User: The target is a DUF2171 domain-containing protein from Pseudomonadota.

Target sequence: MVDKSEIKEHAEVVDNNGNIVGVVDHLEGDHEIKLAKNAPESGGQHHLIPISWVDRIEENQVVLSKSISEVEQNWKAI

Starting antibody Fv: VH: QVQLQQSGAELMKPGASVKISCKATGYTFARYGFEWVKQRPGHGLEWIGEIFAINGKAHYNEKFKGKATFTADKSSNTAYMQLSSLTSEDSAVYYCARLKDIATGAMAYWGQGTSVTVSS VL: DIKMTQSPSSMYASLGERVTITCKASQDVSNELNWFQQKPGKSPKTLIYRADRLEDGVPSRFSGSGSGQDYSLTISSLEYEDMGIYYCLQNLGDTDTFGSGTKLEIK

Predicted complex (target, then binder):
Amino acid sequence: MVDKSEIKEHAEVVDNNGNIVGVVDHLEGDHEIKLAKNAPESGGQHHLIPISWVDRIEENQVVLSKSISEVEQNWKAI
Amino acid sequence: QVQLQQSGAELMKPGASVKISCKATGYTFARYGFEWVKQRPGHGLEWIGEIFAINGKAHYNEKFKGKATFTADKSSNTAYMQLSSLTSEDSAVYYCARLKDIATGAMAYWGQGTSVTVSS
Amino acid sequence: DIKMTQSPSSMYASLGERVTITCKASQDVSNELNWFQQKPGKSPKTLIYRADRLEDGVPSRFSGSGSGQDYSLTISSLEYEDMGIYYCLQNLGDTDTFGSGTKLEIK
């Protein structure tokens, strides 16, 4: 599991194939990432995803272990 | 430097439609949206919605659904807002804006405004 | 929609005076609160973002404070160039909403 301190605000979030999922707004509590609502992929809403979905950090990108379809089926709009 | 250049003032009759443009320059093509804001004298500022030129997706304040329609041209980095079925309530200055960055939500860059006057 | 109640609607103040303008949100906006200044005939200009962060090029006499539902903009020592209308904006919700504005005039 990636250390939450490695997850930077404004970092691009990508799926396991490099597809853009969103942009980090900030960390929400100890276990979740809040995604920005004003990214083209956001549908006008903030979303929460678990930090446990993060596979690795590459060149200031947050790389998820899931596909964008899986992310969009399971993330929580707020 | 970031610049948002809007189309000129419009004098319109009730029931007509008008289309306002906003051309963005001064930054590498990016994933920023175009924010639209209405300012009526004595009524302050109202957010109308946003559109992303990169994918054509738009999000509207519910109050303006059916009144405002956004389109964008990615190749020219230009956004458009059409206002339909104009009434005197639509007389206002309309601004486009860009956020400082995607995560902060602060409207840091503003167009010069487009005055729309609907005469009776 | 998150409702923003801004006060006062207008005020007069003297040069060098400390000025405070407030916005109250109808719900917690988690510091997603911005302050704008608009001078006559001009576009709005961002002063403060994320409740307390000063935008580049804005004089240090401007500051923002608050949390939850209650936020303030303070001008520590009023200057002539500060005359205009001030707006708050929340950008937490799906729909951004502005306060009604505060017209600041100099005696």

Model: Every structure and binding outcome discussed here is a computational prediction, not an experimental measurement.

User: Numbering each chain sequentially, what does heavy-chain Arg31→Lys do?

Model: It gives a far poorer predicted binder, so the parent sequence stays. The arginine rests against target Ile20 and Pro40 and forms a salt bridge with Glu41. Lysine loses these contacts and pairs with target Glu12 instead, while heavy-chain Ala103 picks up contact with target Asp25. Positive charge alone seems insufficient: arginine's reach and flat guanidinium group probably matter too.

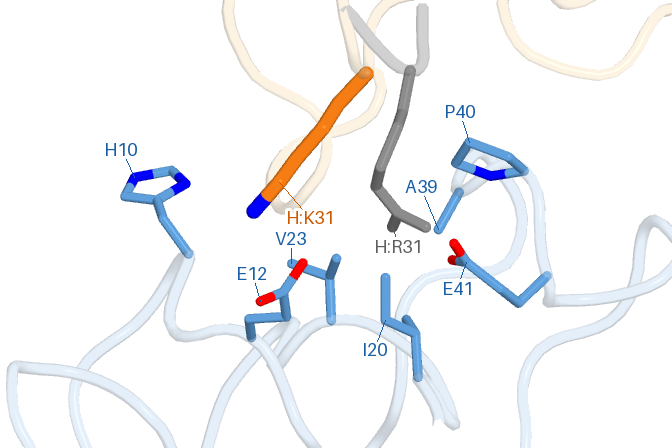
Heavy-chain Arg31→Lys, with the old side chain gray, the new one orange, and target residues including Glu12, Ile20, Pro40 and Glu41 blue. Throughout, dashed lines are the polar contacts of just the one model drawn; the description keeps to bonds found in a majority of the models.

User: What about light-chain Ser30→Asp?

Model: The modelled interface improves, and this variant becomes the parent sequence. Serine has no consistent target contact, whereas aspartate forms a salt bridge with target Lys34. It also sits near the negative charge of target Glu28, but the attraction apparently outweighs that repulsion.

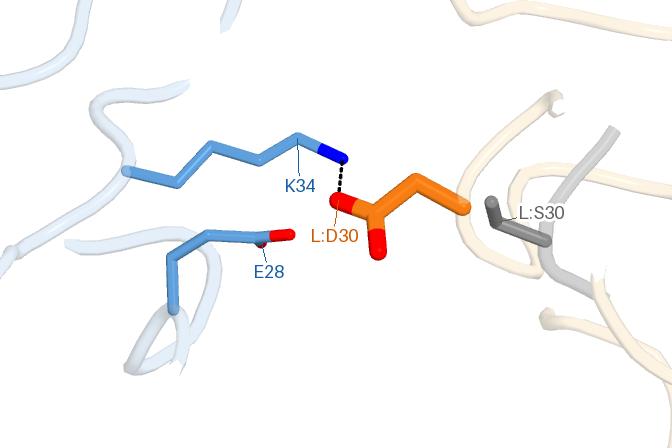
Light-chain Ser30→Asp with target Glu28 and Lys34.

User: How does heavy-chain Arg31→His fare?

Model: It comes out far behind in the prediction and is dropped. The parent's arginine contacts target Pro40 and pairs with Glu41, but the variant has no reliably modelled binding arrangement. Histidine, being shorter and mostly uncharged, is probably unable to replace that salt bridge.

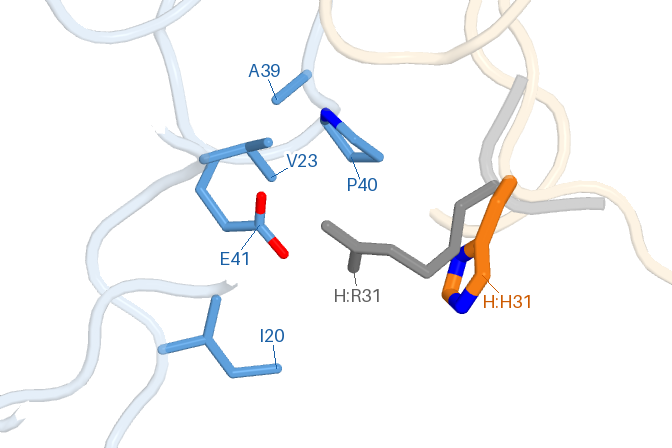
Heavy-chain Arg31→His with target Ile20, Pro40 and Glu41.

User: And light-chain Gly93→Glu?

Model: This swap is expected to reduce affinity sharply, so glycine stays. In the parent, this CDR-L3 residue makes a backbone hydrogen bond to target Lys37. The variant cannot be placed on the target with confidence. A long, charged side chain may disturb the loop's shape.

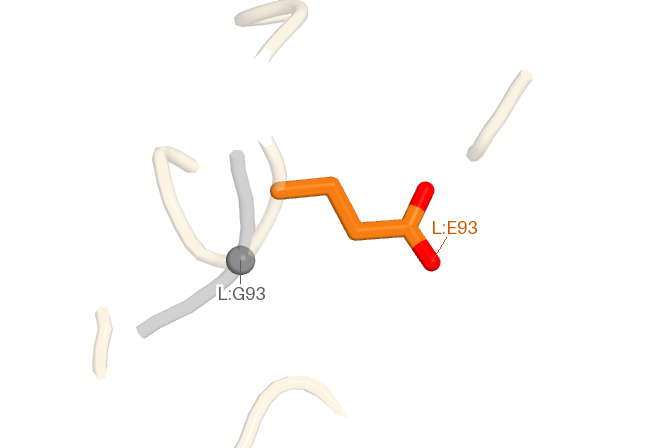
Light-chain Gly93→Glu, with no target residue near enough to be drawn.

User: What happens with heavy-chain Glu35→Asp?

Model: The variant is expected to be a much weaker binder and is set aside. The glutamate only grazes target Asn38, and the aspartate version yields no trustworthy complex. Such a light contact does not explain the loss, though glutamate's length may help support the surrounding loops.

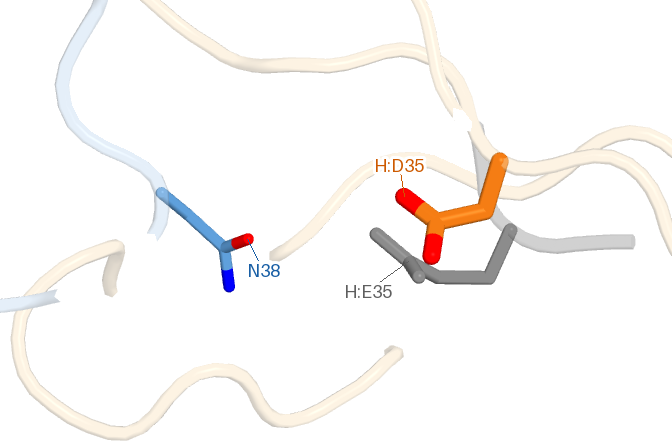
Heavy-chain Glu35→Asp with target Asn38.

User: What does light-chain Glu32→Asp do?

Model: Predicted binding is about the same, and the parent sequence stays. The glutamate lies against target Lys34 and His46, forming a salt bridge and a hydrogen bond respectively. Aspartate loses the packing but keeps those polar links, and remains near the like charge of target Asp25. The shorter acid evidently reaches far enough.

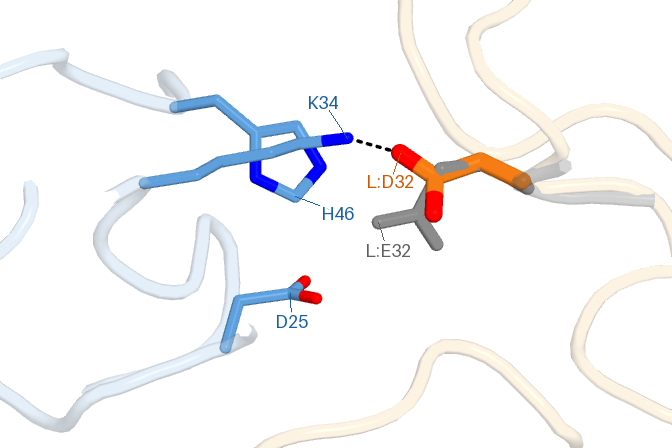
Light-chain Glu32→Asp with target Asp25, Lys34 and His46.

User: How about heavy-chain Phe52→Leu?

Model: The modelled interface deteriorates severely, so phenylalanine is retained. Its ring, in CDR-H2, covers the target loop at Asn38, Ala39 and Pro40. With leucine, the antibody's placement is too uncertain to assign contacts. This suggests that the loop needs a broad, flat partner as well as a hydrophobic one.

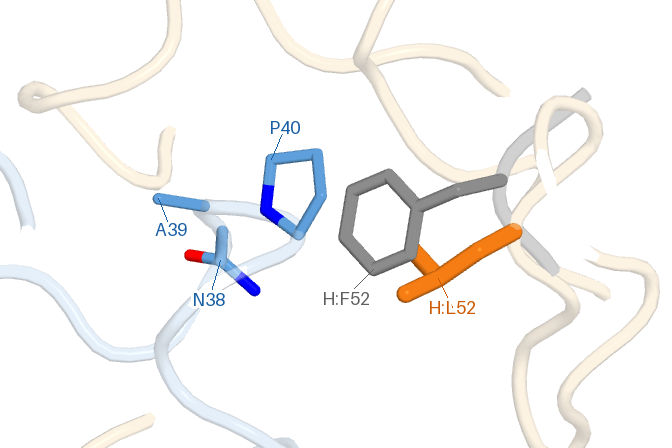
Heavy-chain Phe52→Leu with target Asn38, Ala39 and Pro40.

User: And heavy-chain His59→Phe?

Model: This is a poorer predicted binder and is not kept. Either ring sits against target Gly43 and Gly44, and light-chain Arg50 even gains a hydrogen bond to target His26, so the contacts leave the decline unexplained. Histidine's polarity may better suit the exposed backbone of those glycines.

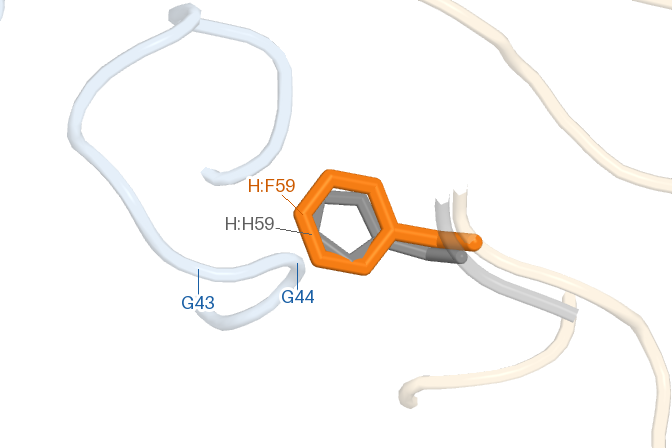
Heavy-chain His59→Phe with target Gly43 and Gly44.

User: What comes of light-chain Asn91→Ile?

Model: It comes out behind in the prediction, so asparagine remains. The backbone hydrogen bond to target Lys37 survives and another appears to target His46, which does not account for a loss. Perhaps a branched, nonpolar side chain fits poorly in this polar part of CDR-L3.

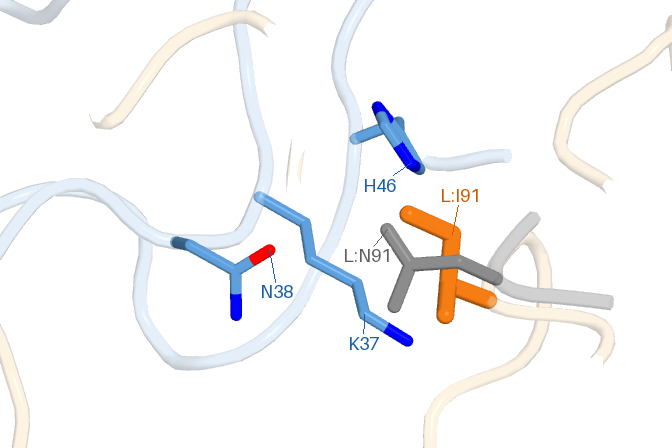
Light-chain Asn91→Ile with target Lys37, Asn38 and His46.

User: What about light-chain Asp94→Ser?

Model: The swap is expected to enhance affinity and joins the parent sequence. Aspartate touches and hydrogen-bonds to target Gln45, whereas serine only brushes target Lys37, Gly44 and Gln45. Elsewhere, light-chain Arg50 gains a hydrogen bond to target His26. The contacts give no clear explanation, but serine may avoid the cost of stripping water from a charge that has no salt-bridge partner on the target.

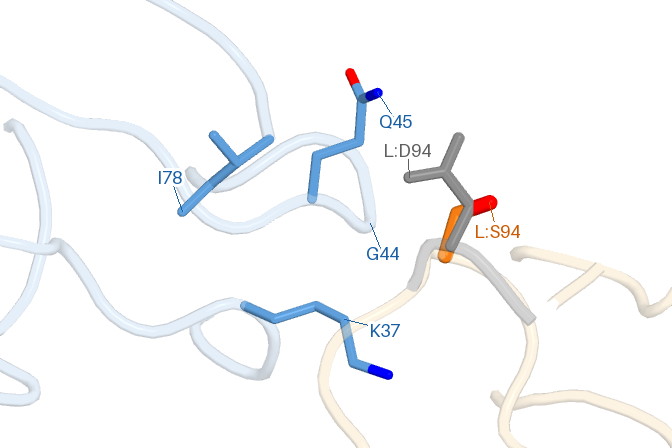
Light-chain Asp94→Ser with target Lys37, Gly44 and Gln45.

User: How does light-chain Leu92→Phe fare?

Model: It comes out roughly level in the prediction, and leucine stays. The backbone hydrogen bond to target His46 gives way to ring packing against target Lys34 and His46, while light-chain Arg50 loses its hydrogen bond and packing with target His26. Gains and losses plausibly cancel.

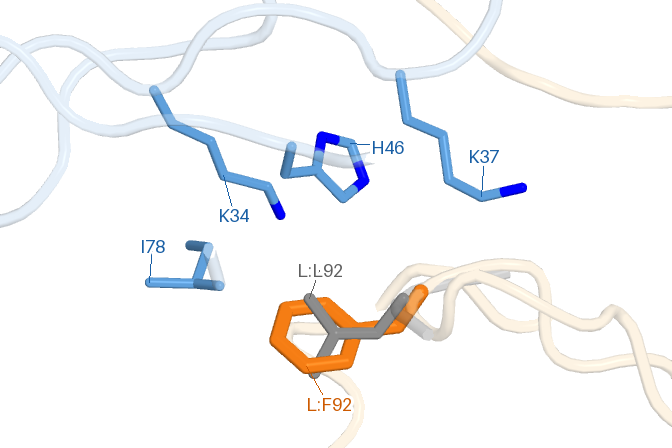
Light-chain Leu92→Phe with target Lys34, Lys37 and His46.

User: And heavy-chain Leu99→Val?

Model: This variant is a better predicted binder and takes over as the parent sequence. Both side chains sit against target Asn38 from CDR-H3. Light-chain Arg50 gains a salt bridge to target Glu9 and loses packing with target His26. The smaller valine may let the interface settle differently, although its own contact reveals no advantage.

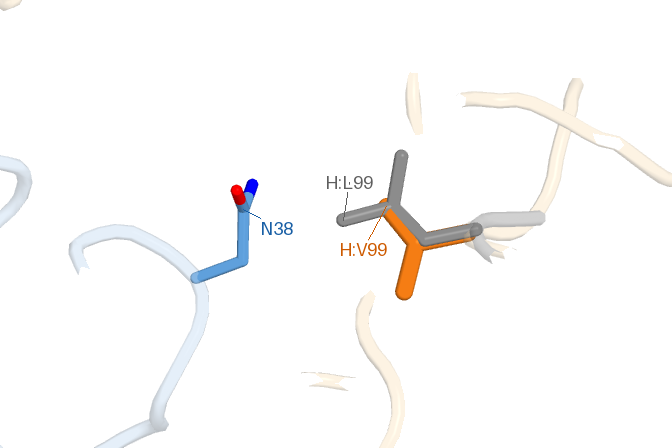
Heavy-chain Leu99→Val with target Asn38.

User: What does heavy-chain Lys57→Arg do?

Model: Expected affinity hardly changes, so lysine stays. Lysine skims target Pro40, and arginine makes similarly faint contact with target Pro40 and Glu41, without a salt bridge. This CDR-H2 position seems too peripheral for the exchange to matter.

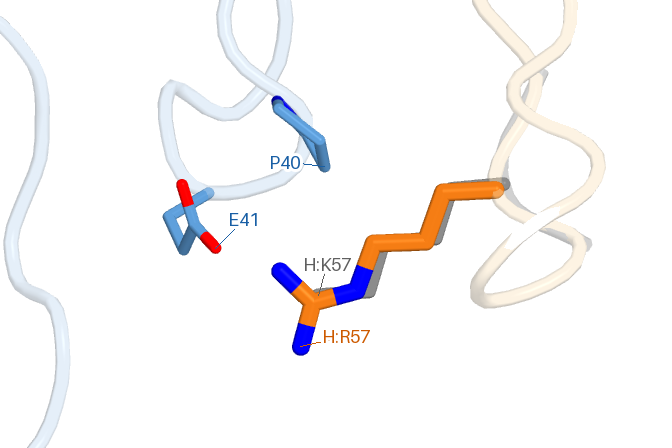
Heavy-chain Lys57→Arg with target Pro40 and Glu41.

User: What happens with light-chain Gly93→Ala?

Model: The prediction is essentially a tie, and the parent keeps glycine. The backbone hydrogen bond to target Lys37 becomes a glancing contact. That bond therefore looks dispensable, and glutamate's earlier penalty more likely reflects its size or charge.

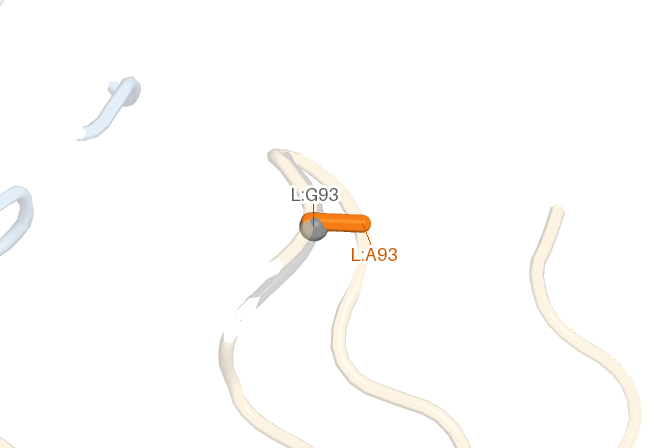
Light-chain Gly93→Ala, with no target residue close enough to show.

User: How about heavy-chain Asp101→Glu?

Model: It is a comparable predicted binder and is not adopted. Either acid leans on target His10, and heavy-chain Glu35 gains a hydrogen bond to target Asn38 with no evident net benefit. This CDR-H3 site appears to accept either length.

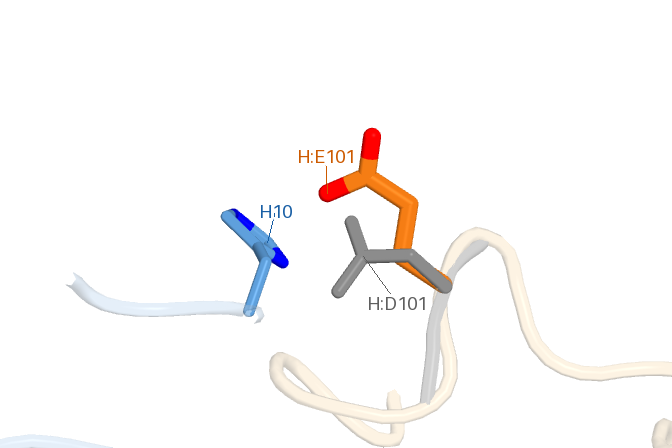
Heavy-chain Asp101→Glu with target His10.

User: And heavy-chain Phe52→Ile?

Model: The modelled interface deteriorates, so the swap is discarded. Isoleucine keeps contact with target Pro40 but loses Asn38 and Ala39, and heavy-chain Arg31 slips away from target Ile20. As with leucine, an aliphatic side chain seems unable to match the ring's coverage.

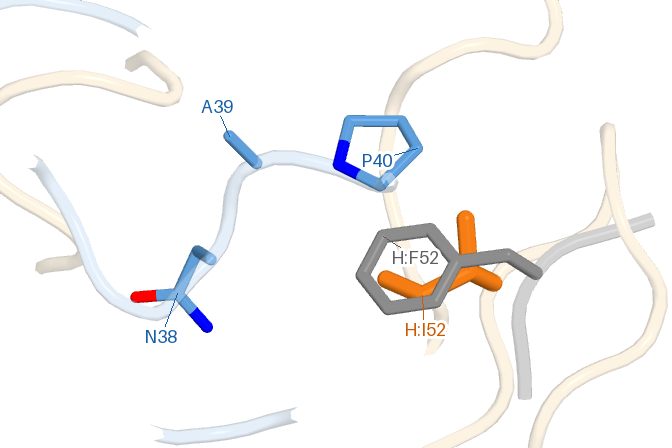
Heavy-chain Phe52→Ile with target Asn38, Ala39 and Pro40.

User: What about light-chain Glu32→Tyr?

Model: Predicted affinity is about unchanged, and glutamate stays. Tyrosine removes the like-charge pairing with target Asp25, hydrogen-bonds to target Asp25 and Lys34, and lies against Asp25 and His46. It gives up the salt bridge to Lys34 and the hydrogen bond to His46. Light-chain Arg50 also loses its salt bridge to target Glu9, and light-chain Asn91 and Gly93 lose their backbone hydrogen bonds to target Lys37. The trade appears even.

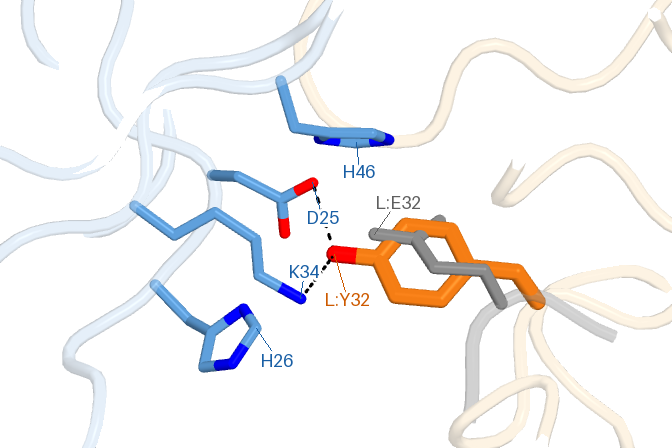
Light-chain Glu32→Tyr with target Asp25, Lys34 and His46.

User: Which design is best overall, and what does this target want from a binder?

Model: The best carries light-chain Ser30→Asp + light-chain Asp94→Ser + heavy-chain Leu99→Val. It is expected to be a much stronger binder than the starting antibody, and its interface is modelled with confidence.

Final sequence: VH: QVQLQQSGAELMKPGASVKISCKATGYTFARYGFEWVKQRPGHGLEWIGEIFAINGKAHYNEKFKGKATFTADKSSNTAYMQLSSLTSEDSAVYYCARVKDIATGAMAYWGQGTSVTVSS VL: DIKMTQSPSSMYASLGERVTITCKASQDVDNELNWFQQKPGKSPKTLIYRADRLEDGVPSRFSGSGSGQDYSLTISSLEYEDMGIYYCLQNLGSTDTFGSGTKLEIK

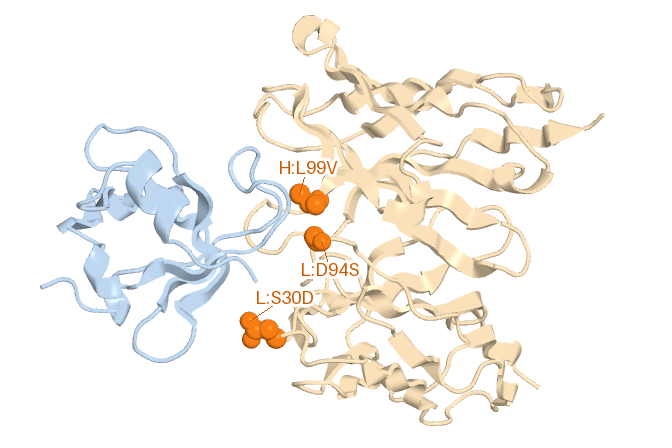
The whole final complex, with the target pale blue, the antibody pale orange, and side chains that differ from the start as orange spheres.

The predictions favor a close fit around the target loop from Lys37 to Glu41. Heavy-chain Phe52 supplies an aromatic face over target Asn38, Ala39 and Pro40, while heavy-chain Arg31 combines packing with a salt bridge to target Glu41. Heavy-chain Glu50, Ile54, Asn55 and Ile102 and light-chain Asp96 also engage this loop, though no variant probes them.

Beside that loop, the predictions favor complementary charges: light-chain Asp30 and Glu32 face target Lys34, and light-chain Arg50 and Arg53 face target Glu9. Light-chain position 32 also accepts aspartate or tyrosine. Smaller residues are preferred at light-chain 94 (serine) and heavy-chain 99 (valine).

The swaps to avoid, by these predictions, are lysine or histidine at heavy-chain 31, leucine or isoleucine at heavy-chain 52, a shorter acid at heavy-chain 35, and nonpolar replacements for heavy-chain His59 or light-chain Asn91. Light-chain position 93 is best kept small and uncharged.